The binder covers a surface of archaeal ribonuclease P protein component 1 that brings together the start of the chain and its adjoining loop, the sides of short strands, and a helix near the far end. Nonpolar side chains lie among charged ones across this patch. The binder, a minibinder of 84 residues, meets it mainly with its second and third helices.

Target sequence: MKMSASNILFHELIGLNITIVESSDKSLNGLTGEIIDETKQTIRVKFEQGVKVVPKANVTLKVDLPDGQSVNIYGKKIMYRPEDRIRRMNYRR

Starting binder sequence: QKELSEEDKKVVKEVREKFRKLLKEVEKEVEGSSDDDLIKRALSVFRKQYKEAFKEYEKNPALKKRVQAVLHEEMFEFFEKHLQ

Structure prediction before any mutation:
């Protein structure tokens, strides 16, 4: 099975590159970086100019998948701890 | 995908094999335990391997990208197998 738009929400996000498509903090719009850490409400992203903590609630992310595809994700959809998000995959057979 | 040297391809193989081995150790350590324990232990192993790769391959972006993809592939496959 491969990562896809349908299952990315239940997968580890650390290490994936993302672009901030839309944010309540407009200074983030268009920035591209790598997710290096995650909590329930935030992601820590290494952008070119430095590391920032990005709240999930008010962003839309373009997430680059390992196979070269990209998926847009509303940050509200990933307001879970990583372990809780991955456990939800367990119930989607 | 053909951008890596033969030496870098060997590194990718070694990373995959090492990570698989670490995940097999997790499987044994949490045998009979809850899915939460399995997930937490596997994430801990993944994050440690990710942080090491991030630092070690910082100056070789193509290799770093391939190593990180391998970690994601193996992690996803591990969870698919064990969270059934």
């Amino acid at each position: 099975m491969k990562m896809s738009a349908s299952n990315i929400l239940f997968h580890e996000l650390i290490g994936l590159n993302i672009t901030i498509v839309e944010s309540s903090d407009k200074s983030l719009n268009g920035l591209t970086g790598e997710i290096i850490d995650e909590t329930k409400q935030t992601i820590r992203v290494k952008f070119e100019q430095g590391v920032k903590v990005v709240p999930k609630a008010n962003v839309t992310l373009k997430v680059d998948l390992p196979d070269g595809q990209s998926v847009n994700i509303y940050g509200k959809k990933i307001m879970y701890r990583p372990e809780d998000r991955i456990r939800r995959m367990n119930y989607r057979r | 995908q053909k951008e890596l040297s033969e030496e870098d391809k060997k590194v990718v193989k070694e990373v995959r094999e090492k990570f698989r081995k670490l995940l097999k150790e997790v499987e044994k350590e949490v045998e009979g335990s809850s899915d939460d324990d399995l997930i937490k232990r596997a994430l801990s192993v993944f994050r440690k391997q990710y942080k090491e790769a991030f630092k070690e391959y910082e100056k070789n972006p193509a290799l770093k990208k391939r190593v990180q993809a391998v970690l994601h592939e193996e992690m996803f496959e591990f969870f698919e197998k064990h969270l059934q």

Every structure and binding outcome described here is computed, and none has been measured. Each variant is made from the working design, the best one so far, and is compared with it.

## Variant 1: Arg47Glu

The binder is modified through Arg47Glu, and its predicted affinity for the target falls sharply. Arg47, on the binder's second helix, lies against the target's Ile14, whereas the glutamate variant cannot be placed on the target with confidence. The target's Glu12, Asp37 and Glu38 are nearby, so a plausible reading is that a negative charge is repelled where a positive one was welcome. Arg47 stays.

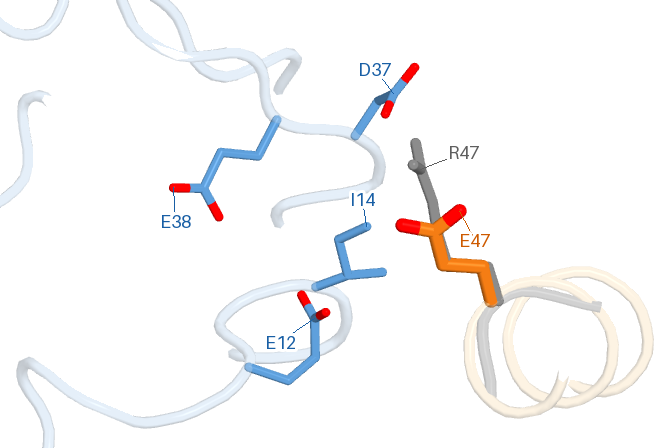
Arg47Glu, laid onto the earlier design's pose near the target's Glu12, Ile14, Asp37 and Glu38, with the old side chain gray, the new one orange and target residues blue. These views use one predicted model apiece and draw its polar contacts as dashes; some don't hold up in repeat predictions, and the text doesn't count them.

## Variant 2: Gln68Asn

The prediction places Gln68Asn above the working design. This third-helix position hydrogen bonds to the target's Glu34 both before and after, since asparagine offers the same amide on a side chain one carbon shorter. Elsewhere, the binder's Tyr50 loses a hydrogen bond to the backbone of the target's Ile35. These contacts do not explain the gain, but Asn68 is carried forward.

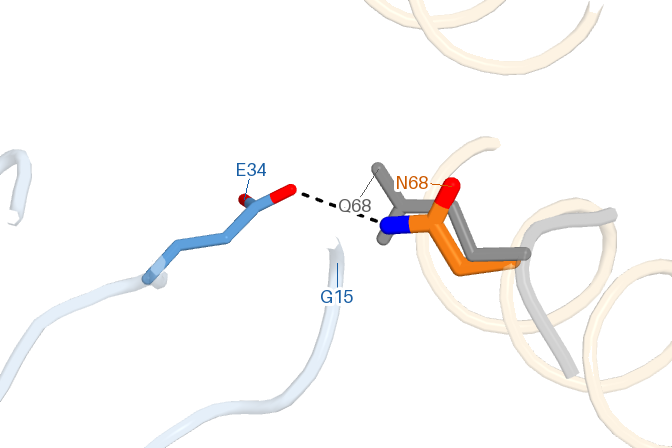
Gln68Asn beside the target's Gly15 and Glu34.

## Variant 3: Ile39His + Arg47Lys

For Ile39His + Arg47Lys, the computed outcome is a large loss in engagement of the target. Ile39, on the binder's second helix, rests against Glu83, Ile86 and Arg87 of the target's helix. The more polar histidine keeps only Glu83, and the binder's neighboring Leu43 comes away from the target's Pro82 and Ile86.

Lys47 still touches the target's Ile14, but forms a salt bridge with its Asp37, whereas arginine in the working design pairs with its Glu12. Looser packing against the target's helix may be the cost, although the two substitutions cannot be judged separately. Neither is kept.

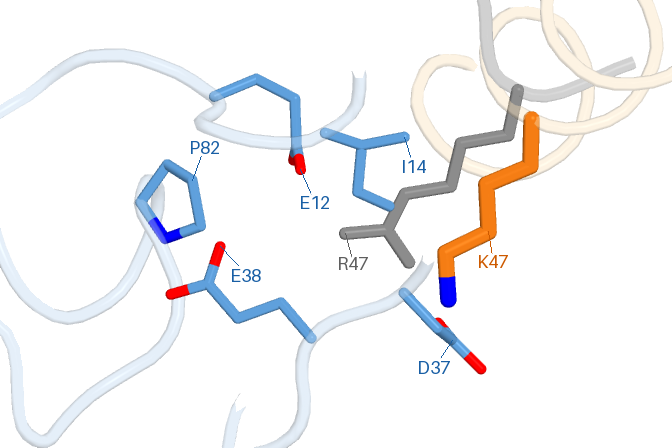
Arg47Lys among the target's Glu12, Ile14, Asp37, Glu38 and Pro82.

## Variant 4: Lys40Arg + Met75Leu

Following Lys40Arg + Met75Leu, the complex is predicted to be more stable. On the second helix, Lys40 packs against the target's Glu83, which arginine only grazes. On the third, Met75 has no consistent contact, but leucine settles against the target's His11 and Glu12. The binder's Phe76, Phe79 and Glu80 also gain contact with the target's Tyr91.

Leucine is less flexible than methionine, and even charged residues have carbon atoms for it to pack against. That makes it a tempting explanation, but it is not tested alone. Both substitutions join the working design.

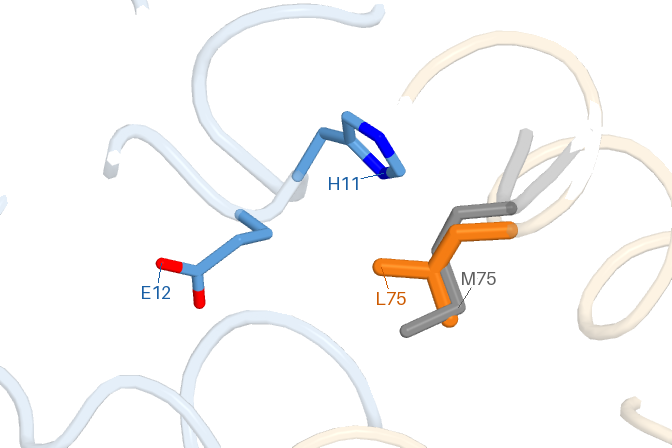
Met75Leu next to the target's His11 and Glu12.

## Variant 5: Ile39Phe

Predicted affinity for the Ile39Phe variant goes down steeply. Phenylalanine keeps the target's Ile86 and reaches its Asn90, but gives up Glu83 and Arg87. Farther away, the binder's Phe76 and Phe79 lose the target's Tyr91, and its Phe46 loses the target's Ile14.

Both side chains are hydrophobic, so this single substitution suggests that shape matters here: a broad, flat ring seems unable to sit where the compact isoleucine does. Ile39 is retained.

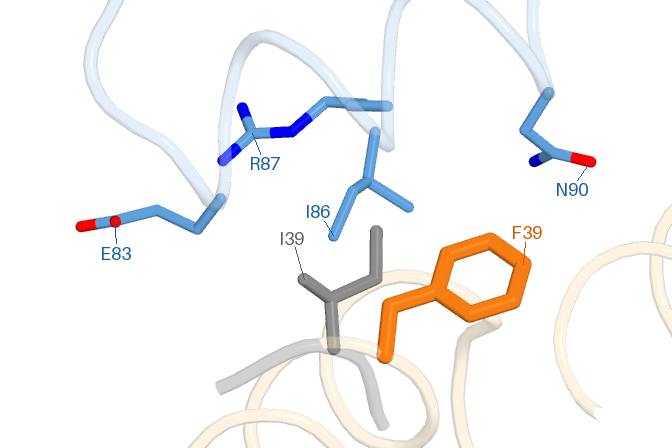
Ile39Phe with the target's Glu83, Ile86, Arg87 and Asn90.

## Variant 6: Ile39Met + Glu58Val

Between the working design and Ile39Met + Glu58Val, the better predicted binder is the working design. Methionine touches the same target residues as isoleucine, and binder position 58, in a loop, has no lasting contact in either form. The binder's Arg47 gains a salt bridge to the target's Glu83, while its Glu80 loses the target's Tyr91.

The contacts give no clear cause. Flexible methionine may fit less snugly, though an effect of valine on the loop cannot be excluded. The pair is dropped.

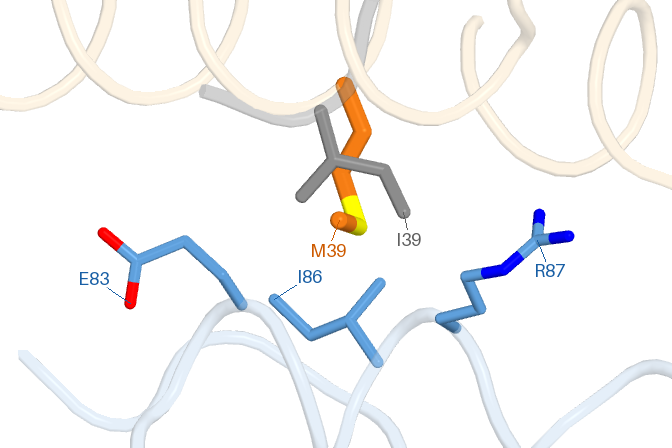
Ile39Met against the target's Glu83, Ile86 and Arg87.

## Variant 7: Glu56Lys

With Glu56Lys introduced into the binder, predicted affinity holds about steady. Neither side chain at this second-helix position makes a persistent contact with the target. Reversing a charge probably matters little when it has no partner across the interface, in contrast to the reversal at binder position 47. The working design keeps Glu56.

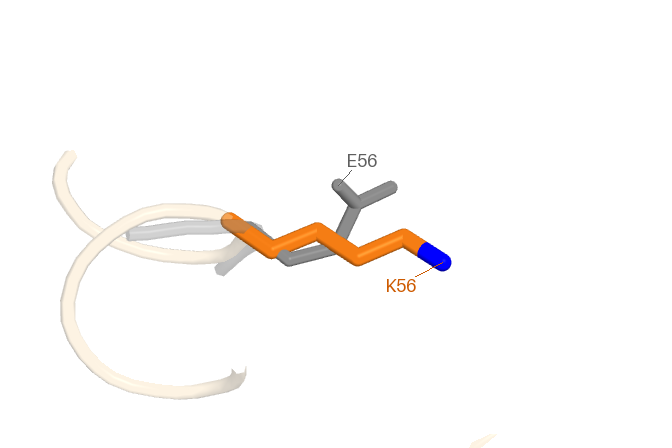
Glu56Lys, with no target residue close enough to be drawn.

## Variant 8: Tyr50Asn + Phe79Trp

Modelling puts Tyr50Asn + Phe79Trp far below the working design. Tyr50, on the second helix, spreads over the target's Ile14, Gly15, Glu34 and Ile36 and hydrogen bonds to Glu34. Phe79, on the third, lies against the target's Ile86 and Tyr91.

The variant yields no reliable binding arrangement, so there are no new contacts to inspect. Asparagine may be too small to replace the tyrosine ring, tryptophan may crowd its site, or both. Neither is adopted.

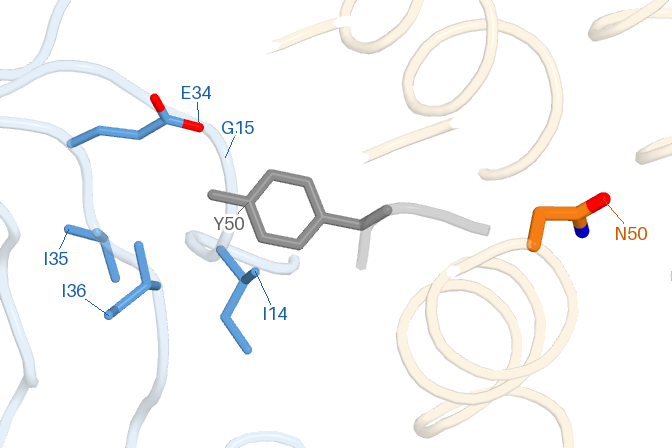
Tyr50Asn, laid onto the earlier design's pose by the target's Ile14, Gly15, Glu34, Ile35 and Ile36.

## Variant 9: Arg40Tyr + Glu80Tyr

Arg40Tyr + Glu80Tyr brings essentially no change in predicted engagement of the target. Tyr40 loses arginine's glancing contact with the target's Glu83. Glu80, on the binder's third helix, touches the target's Met1 and Tyr91 and hydrogen bonds to the Met1 backbone, while tyrosine keeps only the packing on Met1.

The binder's Phe76 also loses the target's Tyr91, and its Ala69 gains the target's Pro66. The lost contacts appear to be dispensable, or to be offset. The working design is unchanged.

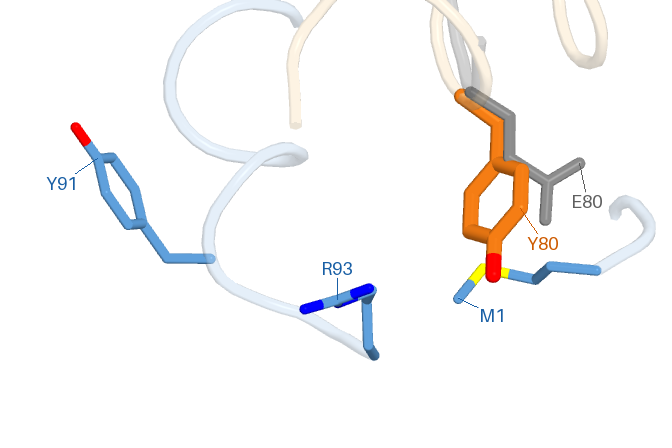
Glu80Tyr near the target's Met1, Tyr91 and Arg93.

## Variant 10: Lys64Ser + Glu80Ser

After Lys64Ser + Glu80Ser, the modelled complex is about equally stable. Shortening Lys64, on the third helix, removes its salt bridge with the target's Glu34, and Ser80 only brushes the target's Met1 and Tyr91. The binder's Tyr50 regains its hydrogen bond to the backbone of the target's Ile35.

Salt bridges and hydrogen bonds near solvent often contribute little because water can stand in for either partner, which may apply here. Neither serine is carried forward.

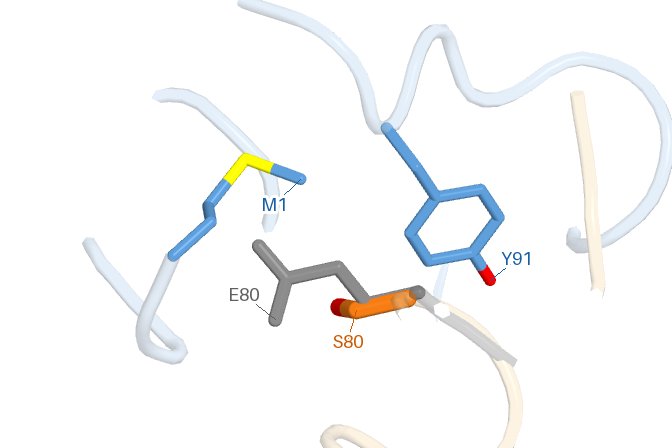
Glu80Ser beside the target's Met1 and Tyr91.

## Variant 11: Ile39Met + Glu80Tyr

Computed affinity for Ile39Met + Glu80Tyr drops a long way. This time methionine makes no stable contact with the target, and Tyr80 again touches only the target's Met1. The binder's Phe76, Phe79 and Leu83 all lose the target's Tyr91, a change accompanied by a new salt bridge from its Arg47 to the target's Glu83.

Tyr80 was tolerated in variant 9, whereas both variants carrying Met39 fare worse. That points toward position 39, though the combination may deepen the loss. Both substitutions are discarded.

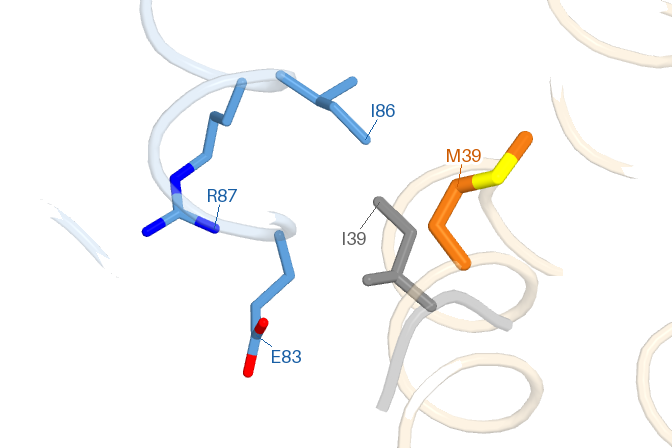
Ile39Met near the target's Glu83, Ile86 and Arg87.

## Variant 12: Asn68Leu + Glu73Ile

Of the working design and Asn68Leu + Glu73Ile, the variant is expected to bind better. Leu68 trades the hydrogen bond to the target's Glu34 for packing against its Gly15. Farther along the third helix, Glu73 has no regular partner, but isoleucine meets the target's Pro66, as the binder's Ala69 and His72 now do too.

Glycine leaves its backbone open to close approach, and proline presents a nonpolar ring. Covering both with hydrophobic side chains plausibly outweighs the lost bond, though each substitution's share is unknown. Both enter the working design.

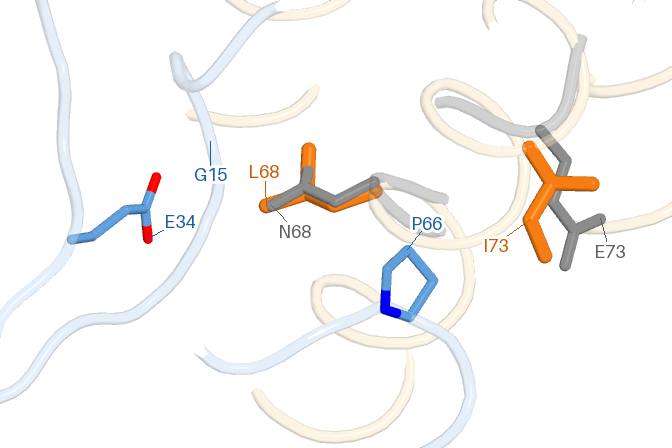
Asn68Leu + Glu73Ile with the target's Gly15, Glu34 and Pro66.

## Variant 13: Ile39Glu + Glu80Trp

Changing the binder through Ile39Glu + Glu80Trp lowers its predicted affinity greatly. Glu39 forms a salt bridge with the target's Arg87 and a hydrogen bond with its Asn90, but no longer packs on Glu83 or Ile86. Trp80 leaves the target's Met1 and Tyr91 and only skims its Met89. The binder's Phe79 and Leu83 lose Tyr91 as well.

New polar bonds seem a poor exchange for isoleucine's fit, although tryptophan may contribute to the loss. The pair is not kept.

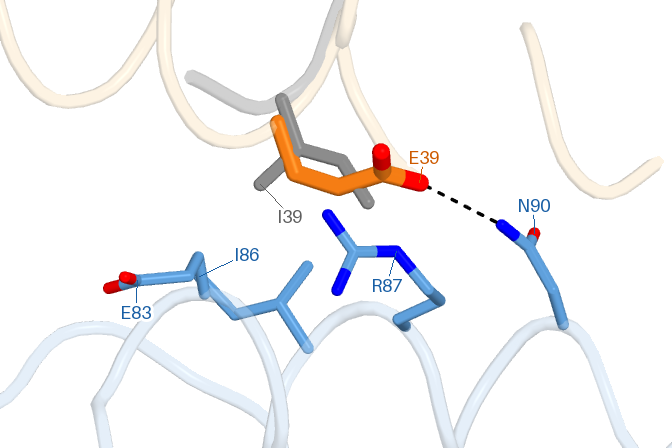
Ile39Glu among the target's Glu83, Ile86, Arg87 and Asn90.

## Variant 14: Leu43Phe + Phe46Val

The calculation ranks Leu43Phe + Phe46Val well below the working design. Both positions lie on the second helix. Phe43 retains leucine's contacts with the target's Glu12, Pro82, Glu83 and Ile86, but the smaller Val46 no longer reaches Glu12.

Their neighbors are disturbed too. The binder's Arg47 leaves the target's Ile14 and pairs with its Glu83, close to the like charge of its Arg81. The binder's Tyr50 loses the target's Gly15 and the hydrogen bond to its Glu34. Redistributing bulk appears to change how the helix sits, and both substitutions are set aside.

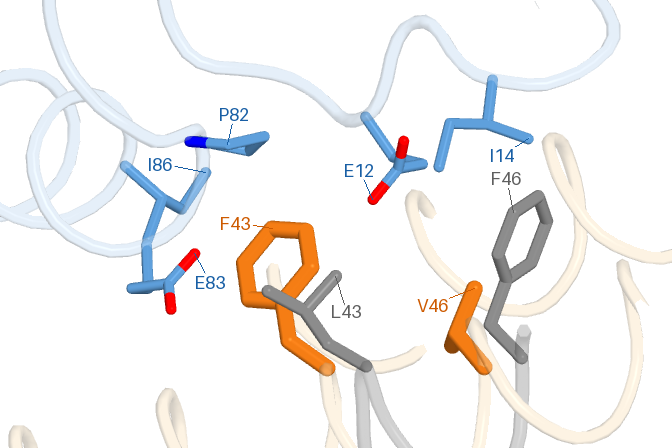
Leu43Phe + Phe46Val with the target's Glu12, Ile14, Pro82, Glu83 and Ile86.

## Variant 15: Phe76Ile + Phe79Tyr

The predicted result of Phe76Ile + Phe79Tyr is a major loss of binding. Phe76, on the third helix, nestles among the target's Met1, Lys2, Met3, Asn7 and His11, and isoleucine misses Lys2 and Asn7. Tyr79 keeps the target's Ile86 but loses its Tyr91.

The binder's His72 also loses its hydrogen bond to the target's His11 and its packing on Glu12, while the binder's Leu75 parts from His11. An underfilled site at 76 or an awkward hydroxyl at 79 could be responsible. Both phenylalanines remain.

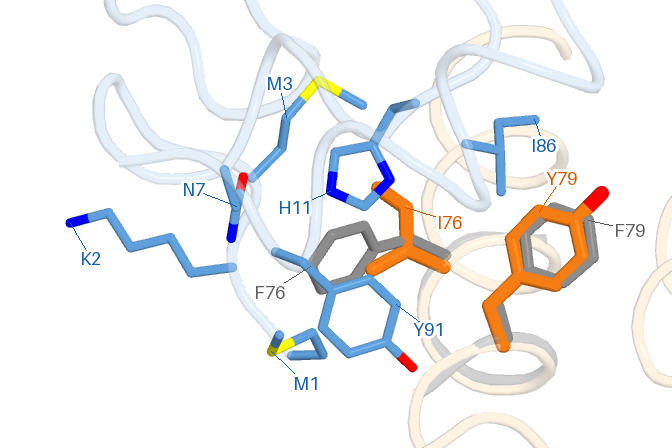
Phe76Ile + Phe79Tyr with the target's Met1, Lys2, Met3, Asn7, His11, Ile86 and Tyr91.

## Variant 16: Glu80Thr + Leu83Ile

Following Glu80Thr + Leu83Ile, the computed stability of the complex is much the same. Thr80 gives up glutamate's hydrogen bond and makes only faint contact with the target's Met1 and Arg93. In the binder's terminal loop, Leu83 rests on the target's Tyr91, whereas isoleucine just reaches its Ile86. This end of the interface seems forgiving, and the working design stands.

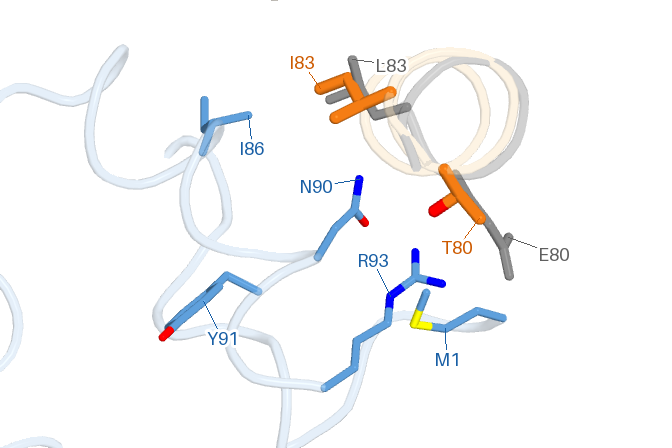
Glu80Thr + Leu83Ile near the target's Met1, Ile86, Asn90, Tyr91 and Arg93.

## Variant 17: Tyr50Trp + Glu80Arg

Predicted affinity for Tyr50Trp + Glu80Arg stays about the same. Tryptophan still covers the target's Ile14, Gly15 and Ile36 and hydrogen bonds to its Glu34, while Arg80 keeps only packing on the target's Met1. Like tyrosine, tryptophan combines a broad aromatic face with a hydrogen bond donor, which probably lets it do the same job. Neither substitution is taken up.

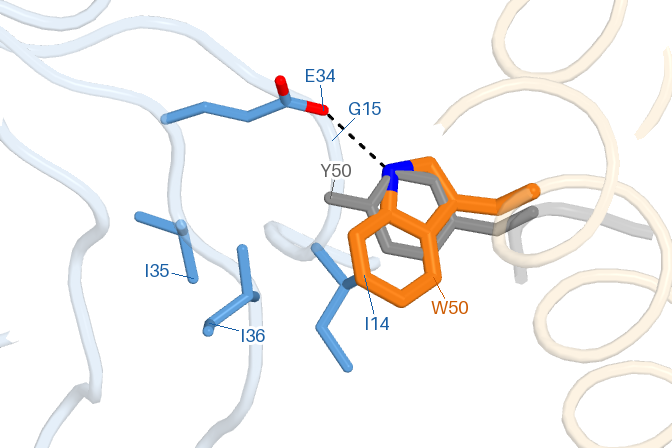
Tyr50Trp against the target's Ile14, Gly15, Glu34, Ile35 and Ile36.

## The resulting design

The best design overall is variant 12, which differs from the start by Lys40Arg + Gln68Leu + Glu73Ile + Met75Leu. It is predicted to bind far better than the starting design, and its interface is modelled with confidence.

Final binder sequence: QKELSEEDKKVVKEVREKFRKLLKEVEKEVEGSSDDDLIRRALSVFRKQYKEAFKEYEKNPALKKRVLAVLHIELFEFFEKHLQ

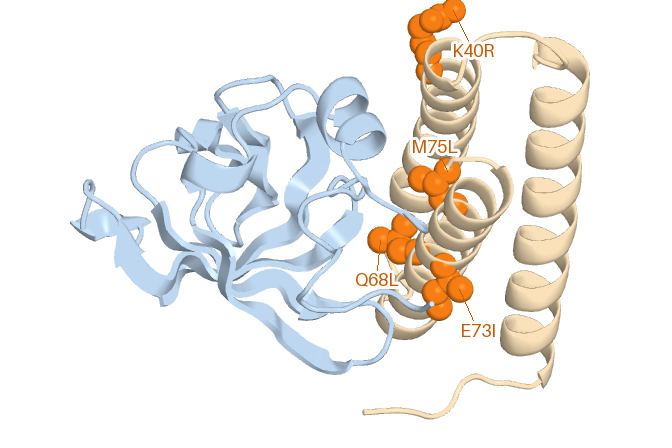
The whole final complex, with the target pale blue, the binder pale orange and the side chains that differ from the start as orange spheres.

## What this target wants from a binder

On the binder's second helix, the predictions favor compact, branched Ile39 against the target's helix, with Leu43 and Phe46 alongside. Position 47 is best left as arginine, near the target's Glu12 and Ile14. Position 50 suits a large aromatic side chain, tyrosine or tryptophan, that can hydrogen bond to the target's Glu34.

On the third helix, they favor Leu68, Ile73 and Leu75, covering the target's Gly15, Pro66 and His11 respectively, although each arrived as part of a pair. They also favor keeping Phe76 against the start of the target chain and Phe79 against its Ile86 and Tyr91. Binder positions 40, 56, 64, 80 and 83 look more permissive.

The predictions argue against a negative charge at binder position 47 and against replacing Ile39 with an aromatic, flexible or charged side chain. They also discourage the paired changes tried at 43 and 46, at 50 and 79, and at 76 and 79. In these models, preserving close packing generally counts for more than adding a salt bridge or hydrogen bond.